# Nanobody replacements at a helical surface of phosphoribosyl-ATP pyrophosphatase

The target was bacterial phosphoribosyl-ATP pyrophosphatase, an enzyme of histidine biosynthesis. Its binding site comprised the N-terminal helix, the following loop and parts of neighboring helices.

Target sequence: MADDHAFLAELEALLDQRLRERPEASYVTRLSERGARRVAQKVGEEGVECALAVAAGDRDEAREEAADLLFHLMLALRQVDLRLADVVAVLAQRHQDR

Starting nanobody sequence: QVQLVESGGGSVQAGGSLRLSCAASGVTGGLLSMGWFRQAPGKQREFVAAIYGISGITYYADSVKGRFTITRDNAKNTMYLQMDSLKPEDTAVYYCNAEDLGDSPRITDYWGQGTQVTVSS

This is the structural model for those sequences.
């Protein structure tokens, strides 16, 4: 299909733009202006929803909640100047250090 | 809130060219993507071409690759589809599409009303 890694990179670049430019009527603006704790709280909320969906065996809900979790995780990482690629690099390094 | 207005459709002979335009208004930041879909009578809507808003990476359906070129003018929030070497099977209503992150954590699709392209042999 279309390159899913290119899509994630594009989404991340859009998040950066929104954090930088802070346009009106933007969810990213509203959430980030409420502070880093609110962004972190959303990650926790979506993580719990994802876990509950998985525990219930609800594949469709789990897929949706995991997508919401990934979105908010990416946004939270940008608040501490980390990219999703930096997180993947940690996993890759652990693999190489076996 | 995002509105898309297509223009440039019409009738041409096979082998001819047309240029479609799609102007976006109500955009409150950069768009994630813009693109074109088309629907011929009795068929499902199919992807034609797209361009990412930040990177500018382009994608084309196999059936139009090499004949169609998508470009954008960021200053005007307008994208264009240059359609060359047109064939009768390109006859369809062409719809402009845009994806955006508005006041929601979910990506929203916006659609134009469509513009007719007719290619006669």
């Amino acid at each position: 299909m279309a390159d899913d890694h290119a899509f994630l990179a594009e989404l991340e670049a859009l998040l950066d733009q929104r954090l930088r430019e802070r346009p009106e009527a933007s969810y990213v603006t509203r959430l980030s202006e409420r502070g880093a704790r609110r962004v972190a709280q959303k990650v926790g909320e979506e993580g719990v929803e994802c876990a509950l969906a998985v525990a219930a065996g609800d594949r469709d809900e789990a897929r949706e909640e995991a997508a919401d979790l990934l979105f908010h995780l990416m946004l939270a990482l940008r608040q501490v100047d980390l990219r999703l690629a930096d997180v993947v690099a940690v996993l890759a390094q652990r693999h190489q250090d076996r | 809130q995002v509105q898309l207005v297509e223009s440039g459709g019409g009738s041409v002979q096979a082998g001819g060219s047309l240029r479609l335009s799609c102007a976006a208004s109500g955009v409150t930041g950069g768009l994630l993507s813009m693109g074109w879909f088309r629907q011929a009578p009795g068929k499902q809507r199919e992807f034609v071409a797209a361009i990412y808003g930040i990177s500018g990476i382009t994608y084309y359906a196999d059936s139009v690759k090499g004949r169609f070129t998508i470009t954008r003018d960021n200053a005007k929030n307008t994208m264009y589809l240059q359609m060359d070497s047109l064939k009768p099977e390109d006859t369809a209503v062409y719809y402009c599409n845009a994806e955006d992150l508005g006041d929601s954590p979910r990506i929203t699709d916006y659609w134009g009303q469509g513009t007719q392209v007719t290619v006669s042999s």

All structures and binding changes described here were computational predictions rather than experimental observations. Each candidate was made from the running best, initially the starting nanobody, and compared with it. Replacements were always in the binder.

## CDR1 and the aromatic patch beneath CDR3

Candidate 1 combined G29R, G53S and E99Q. G29 had grazed target Q17, R18 and P23, the G53 backbone had hydrogen-bonded to target E10, and E99 had lacked a steady partner. The candidate was predicted to bind more tightly and became the running best. R29 packed against target R18 and P23 despite the like charge of R18, while contacts at the other replaced positions were unchanged. The added packing may have helped, although no replacement was isolated.

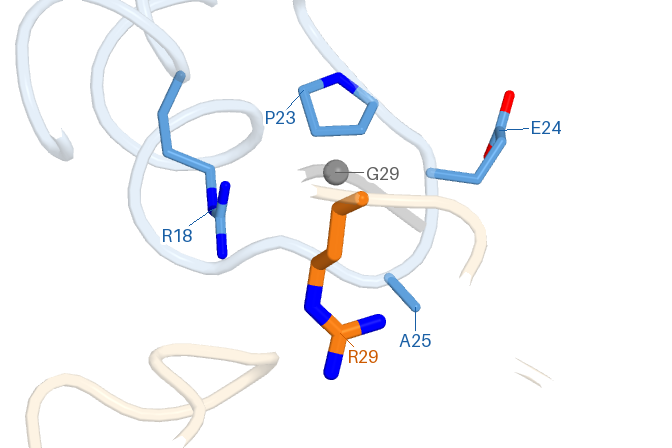
G29R near target R18 and P23, with the old side chain gray, the new one orange and target residues blue. In every panel, a dashed line is a polar contact in that particular model; only those that persist from model to model count as bonds in the text.

Candidate 2 carried P105G, replacing a CDR3 proline that lay against target Y27, F71 and H72. The modelled interaction got weaker. Glycine only brushed F71, and although some packing appeared elsewhere, binder L101 and G102 lost their backbone hydrogen bonds. Proline probably both covered the aromatic patch and steadied the loop.

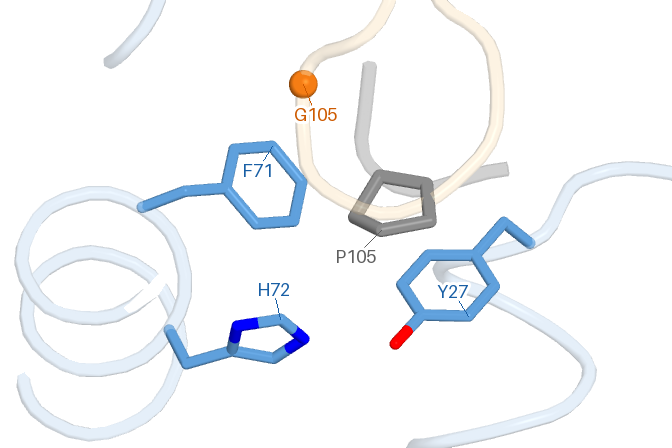
P105G beside target Y27, F71 and H72.

Candidate 3 introduced L32F, L101N and G102P. In CDR1, L32 had contacted target F7, E10 and L14. In CDR3, L101 had packed against target L14 and F71, and the L101 and G102 backbones had bonded to target R18 and Y27, respectively. The calculation strongly disfavored this set. No reliable complex emerged, but asparagine plausibly suited the hydrophobic surface poorly, and proline cannot donate a backbone hydrogen bond.

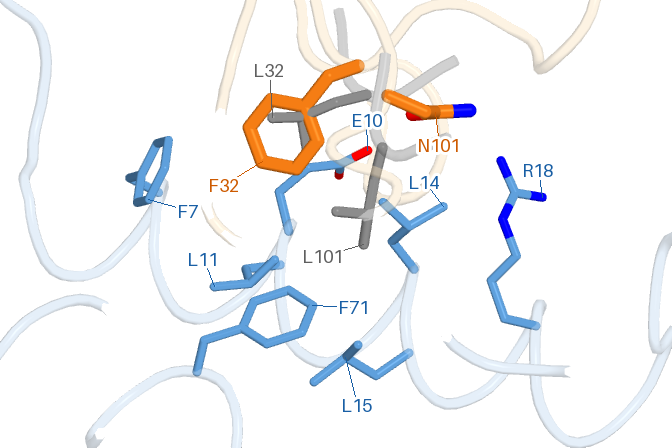
L32F and L101N among target F7, L14 and F71.

Candidate 4 comprised S53H, Y59L and L101P. In CDR2, the S53 backbone had bonded to target E10 and Y59 had touched target D3, while L101 had covered target L14 and F71. Much weaker binding was predicted. The nanobody could not be placed with confidence, so distortion of CDR3 by proline remained only a possibility.

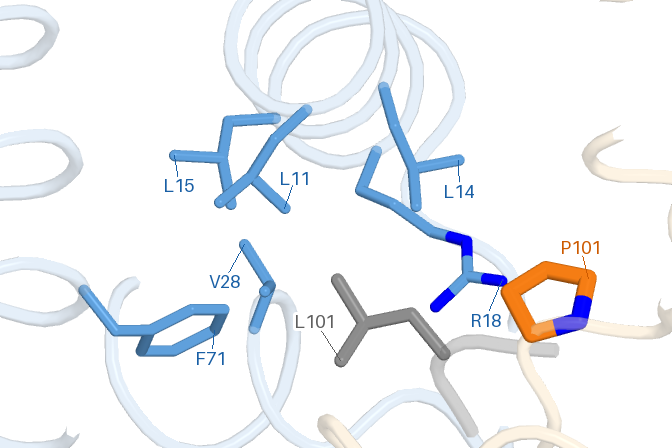
L101P near target L14, R18 and F71.

Candidate 5 made the single replacement D103E in CDR3, where aspartate had rested on target A25 and formed backbone hydrogen bonds with target A25 and R30. It was predicted to be neutral and was not retained. Glutamate kept the packing and the R30 bond but lost the A25 bond, suggesting that the latter was dispensable here.

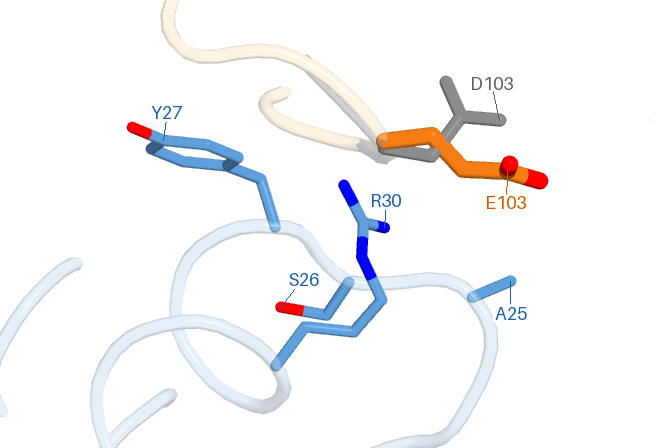
D103E beside target A25 and R30.

## The N-terminal helix and adjoining loop

Candidate 6 joined I54L, S104M and P105F. I54 in CDR2 had lain along target E10, A13 and L14, S104 had skimmed target Y27, and P105 had occupied the aromatic patch. A far weaker binder was expected. Altered shape or added bulk may have spoiled the fit, but no dependable structure showed how.

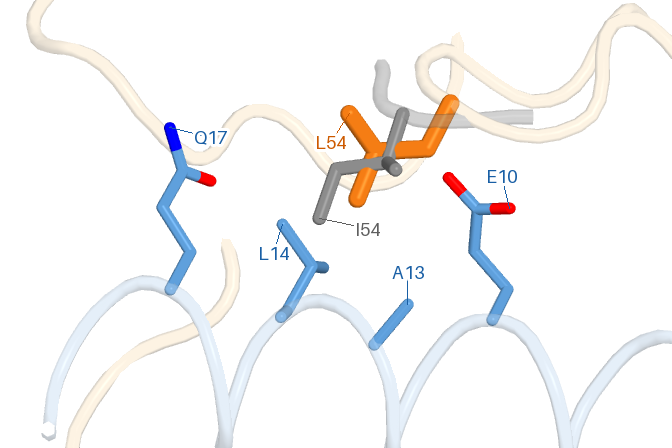
I54L against target E10, A13 and L14.

Candidate 7 contained G30S, Y52R and G102D. The glycine backbones had bonded to target R18 and Y27, respectively, and Y52 in CDR2 had covered target A6, F7 and E10. The combination was predicted to be highly deleterious. Its binding geometry was uncertain, leaving the cause unresolved.

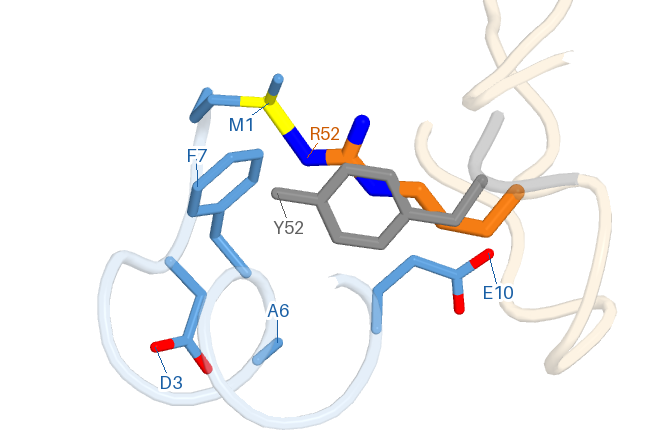
Y52R near target A6, F7 and E10.

Candidate 8 brought together R29E, S53T and D103G, at residues that had contacted target R18 and P23, target E10, and target A25 and R30, respectively. The modelled interaction got much weaker. This occurred even though E29 gained a salt bridge to R18 and further loop contacts, and T53 kept its backbone bond. G103 no longer touched A25, and binder G102 lost its bond to target Y27, so a loosened CDR3 may have outweighed the gains.

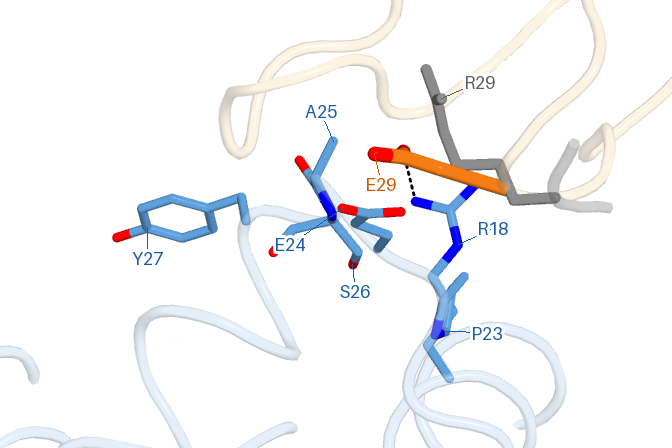
R29E beside target R18, P23, A25 and S26.

Candidate 9 carried L32S, S55T and L101F. Both leucines had packed around target L14, and S55 in CDR2 had hydrogen-bonded to target E10. It was predicted to bind more weakly. S32 made only marginal contact, while T55 kept the E10 bonds and reached target A9. F101 lay against target F7, E10, L11 and L14, giving up F71 and the R18 bond. The leucines probably fitted this hydrophobic surface better.

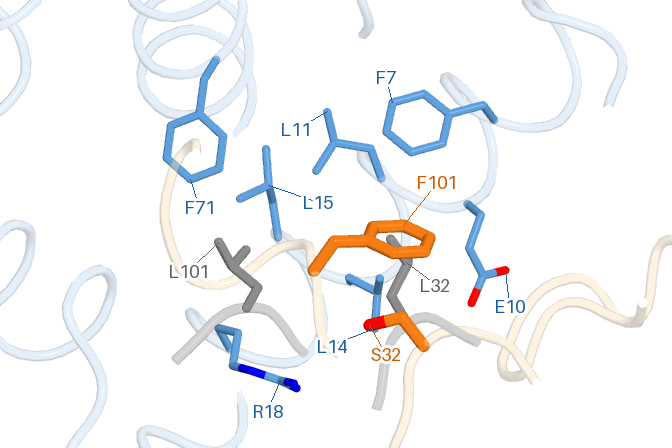
L101F and L32S among target F7, L11, L14 and F71.

Candidate 10 tested R29S alone, replacing the arginine that leaned on target R18 and P23. The calculation disfavored it. Serine kept P23 and gained a backbone bond to R18 but no longer packed against it, and binder D103 lost its bond to target A25. Arginine's reach apparently mattered more than its charge repulsion.

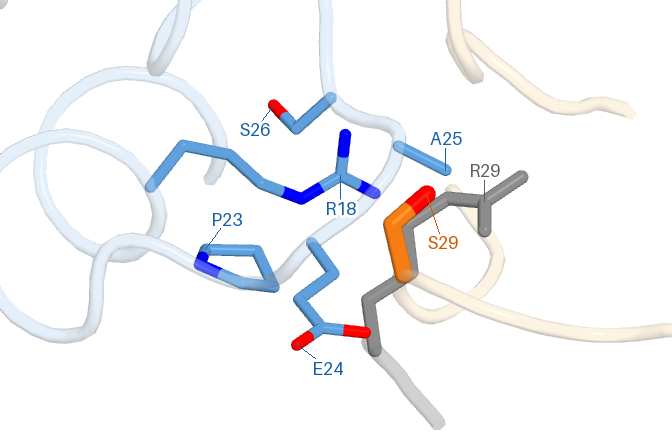
R29S near target R18 and P23.

Candidate 11 introduced Y59I where tyrosine had touched target D3. Predicted binding was essentially unchanged, and the running best stood. Isoleucine preserved the contact, which seemed not to require an aromatic ring.

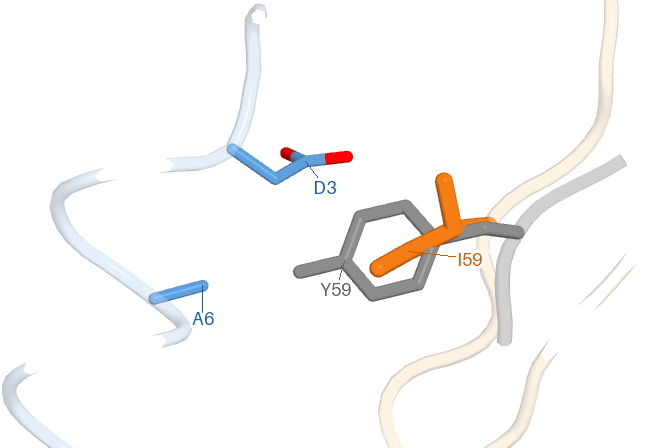
Y59I beside target D3 and A6.

Candidate 12 combined R29I, G102T and D103L. R29 had packed against target R18 and P23, while G102 and D103 had paired with the backbone of target Y27 and A25. It was expected to be a much weaker binder. No trustworthy arrangement was obtained, though branched threonine may have been unable to adopt the glycine's conformation.

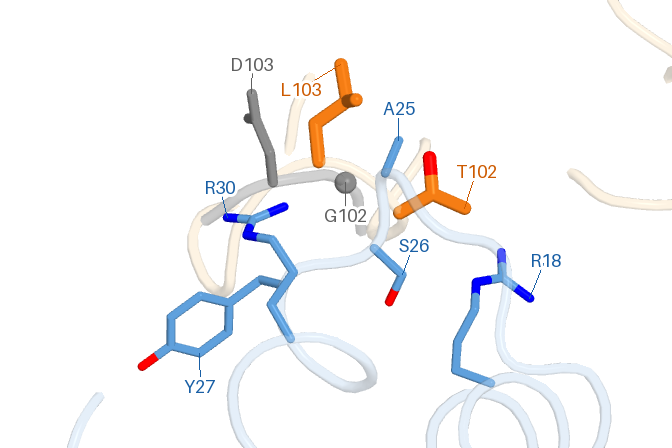
D103L and G102T near target A25, Y27 and R30.

## The helix face from target E10 to R18

Candidate 13 comprised S53N, I54V and P105A. The S53 and I54 backbones had bonded to target E10, I54 had packed against target E10, A13 and L14, and P105 had met the aromatic patch. The set was strongly disfavored by the calculation. The backbone bonds survived, but V54 packed only against A13, and A105 lost target H72. Reduced packing and a less constrained CDR3 may have acted together.

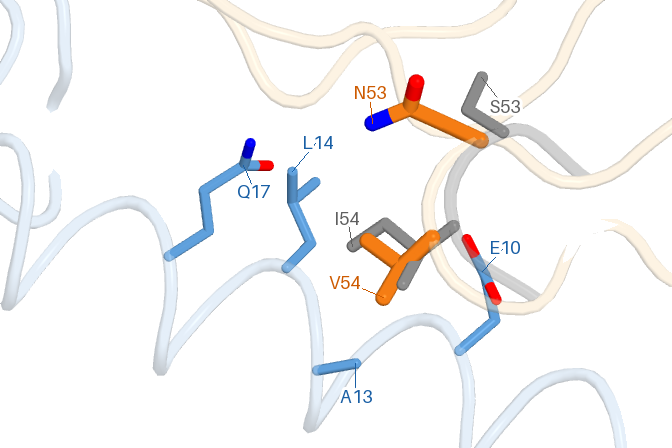
I54V and S53N along target E10, A13 and L14.

Candidate 14 made the replacement G30I in CDR1, where glycine had offered only a backbone hydrogen bond to target R18. It was predicted to be beneficial and was carried into the running best. Isoleucine kept that bond and added packing against target L14 and Q17, probably covering surface that glycine had left exposed.

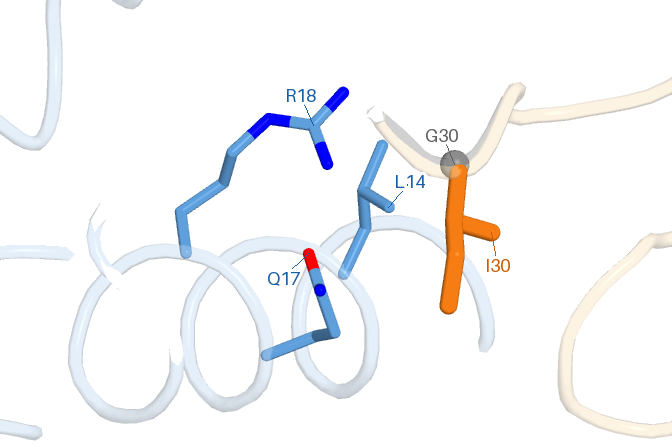
G30I beside target L14, Q17 and R18.

Candidate 15 added I54V, S55R and D109N. I54 had rested on target A13 and L14, both I54 and S55 had hydrogen-bonded to target E10, and D109 in CDR3 had made no lasting contact. The modelled interaction got stronger, and this became the running best. V54 kept the packing, R55 formed a salt bridge with E10 and touched A13, and N109 remained unengaged. Binder framework residues F37 and F47 also met target M1, while binder I30 and Y52 lost some helix contacts. The salt bridge was a plausible but unisolated contributor. Since I54V also appeared in candidate 13, valine alone evidently did not decide both outcomes.

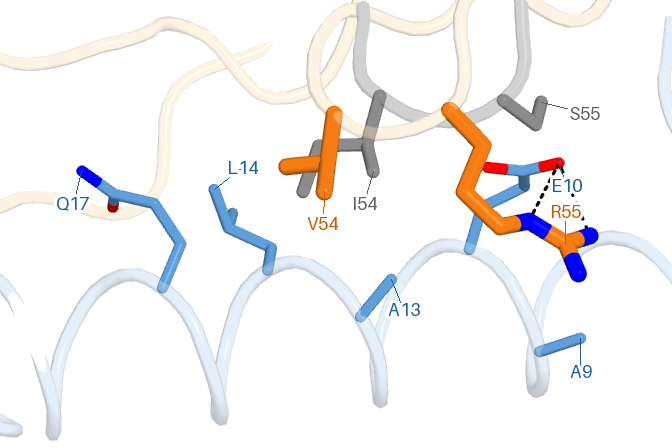
I54V and S55R near target E10, A13 and L14.

Candidate 16 contained R55H, D100Y and S104F. R55 and D100 had formed salt bridges with target E10 and R18, respectively, and S104 had lightly touched target Y27. It was predicted to bind far more weakly. The complex could not be modelled reliably, but removal of the complementary charges was a likely cause.

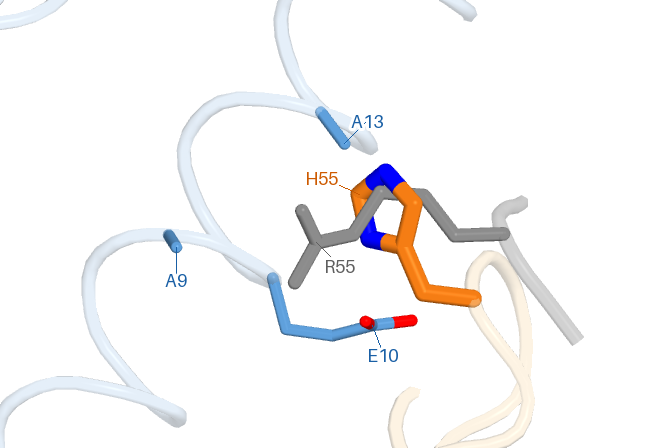
R55H beside target A9, E10 and A13.

## The whole interface

Candidate 15 was the best overall, carrying G29R, G30I, G53S, I54V, S55R, E99Q and D109N. It was predicted to bind far more tightly than the starting nanobody, with a confidently modelled interface.

Final nanobody sequence: QVQLVESGGGSVQAGGSLRLSCAASGVTRILLSMGWFRQAPGKQREFVAAIYSVRGITYYADSVKGRFTITRDNAKNTMYLQMDSLKPEDTAVYYCNAQDLGDSPRITNYWGQGTQVTVSS

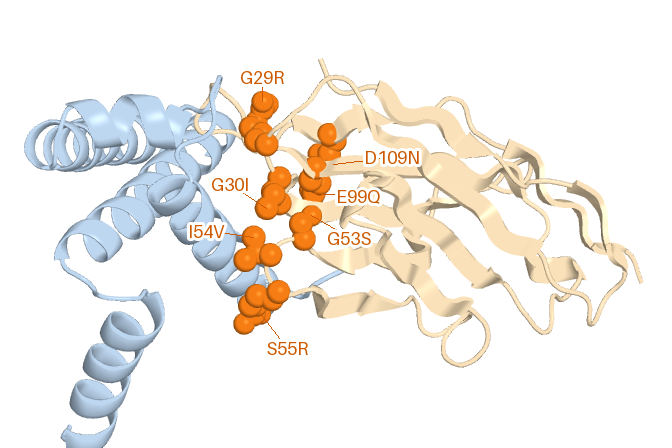
The final complex, with the target pale blue, the binder pale orange and side chains differing from the start as orange spheres.

The predictions favored aliphatic side chains at binder positions 30, 32, 54 and 101 along the target's N-terminal helix, and arginine at 29 against target R18 and P23. In CDR3, they favored keeping G102 against the target Y27 backbone and P105 on the aromatic patch. Complementary charges surrounded this core, pairing binder R55, D100 and D103 with target E10, R18 and R30, respectively, and binder R106 with target E64 and D68.

Single replacements supported binder R29, I30 and P105 most directly, and indicated tolerance for D103E and Y59I. The other preferences were inferred from combinations or contacts alone. The calculation disfavored trimming binder positions 29 or 105, as well as every combination that replaced L101 or G102 or removed the charges of R55 and D100.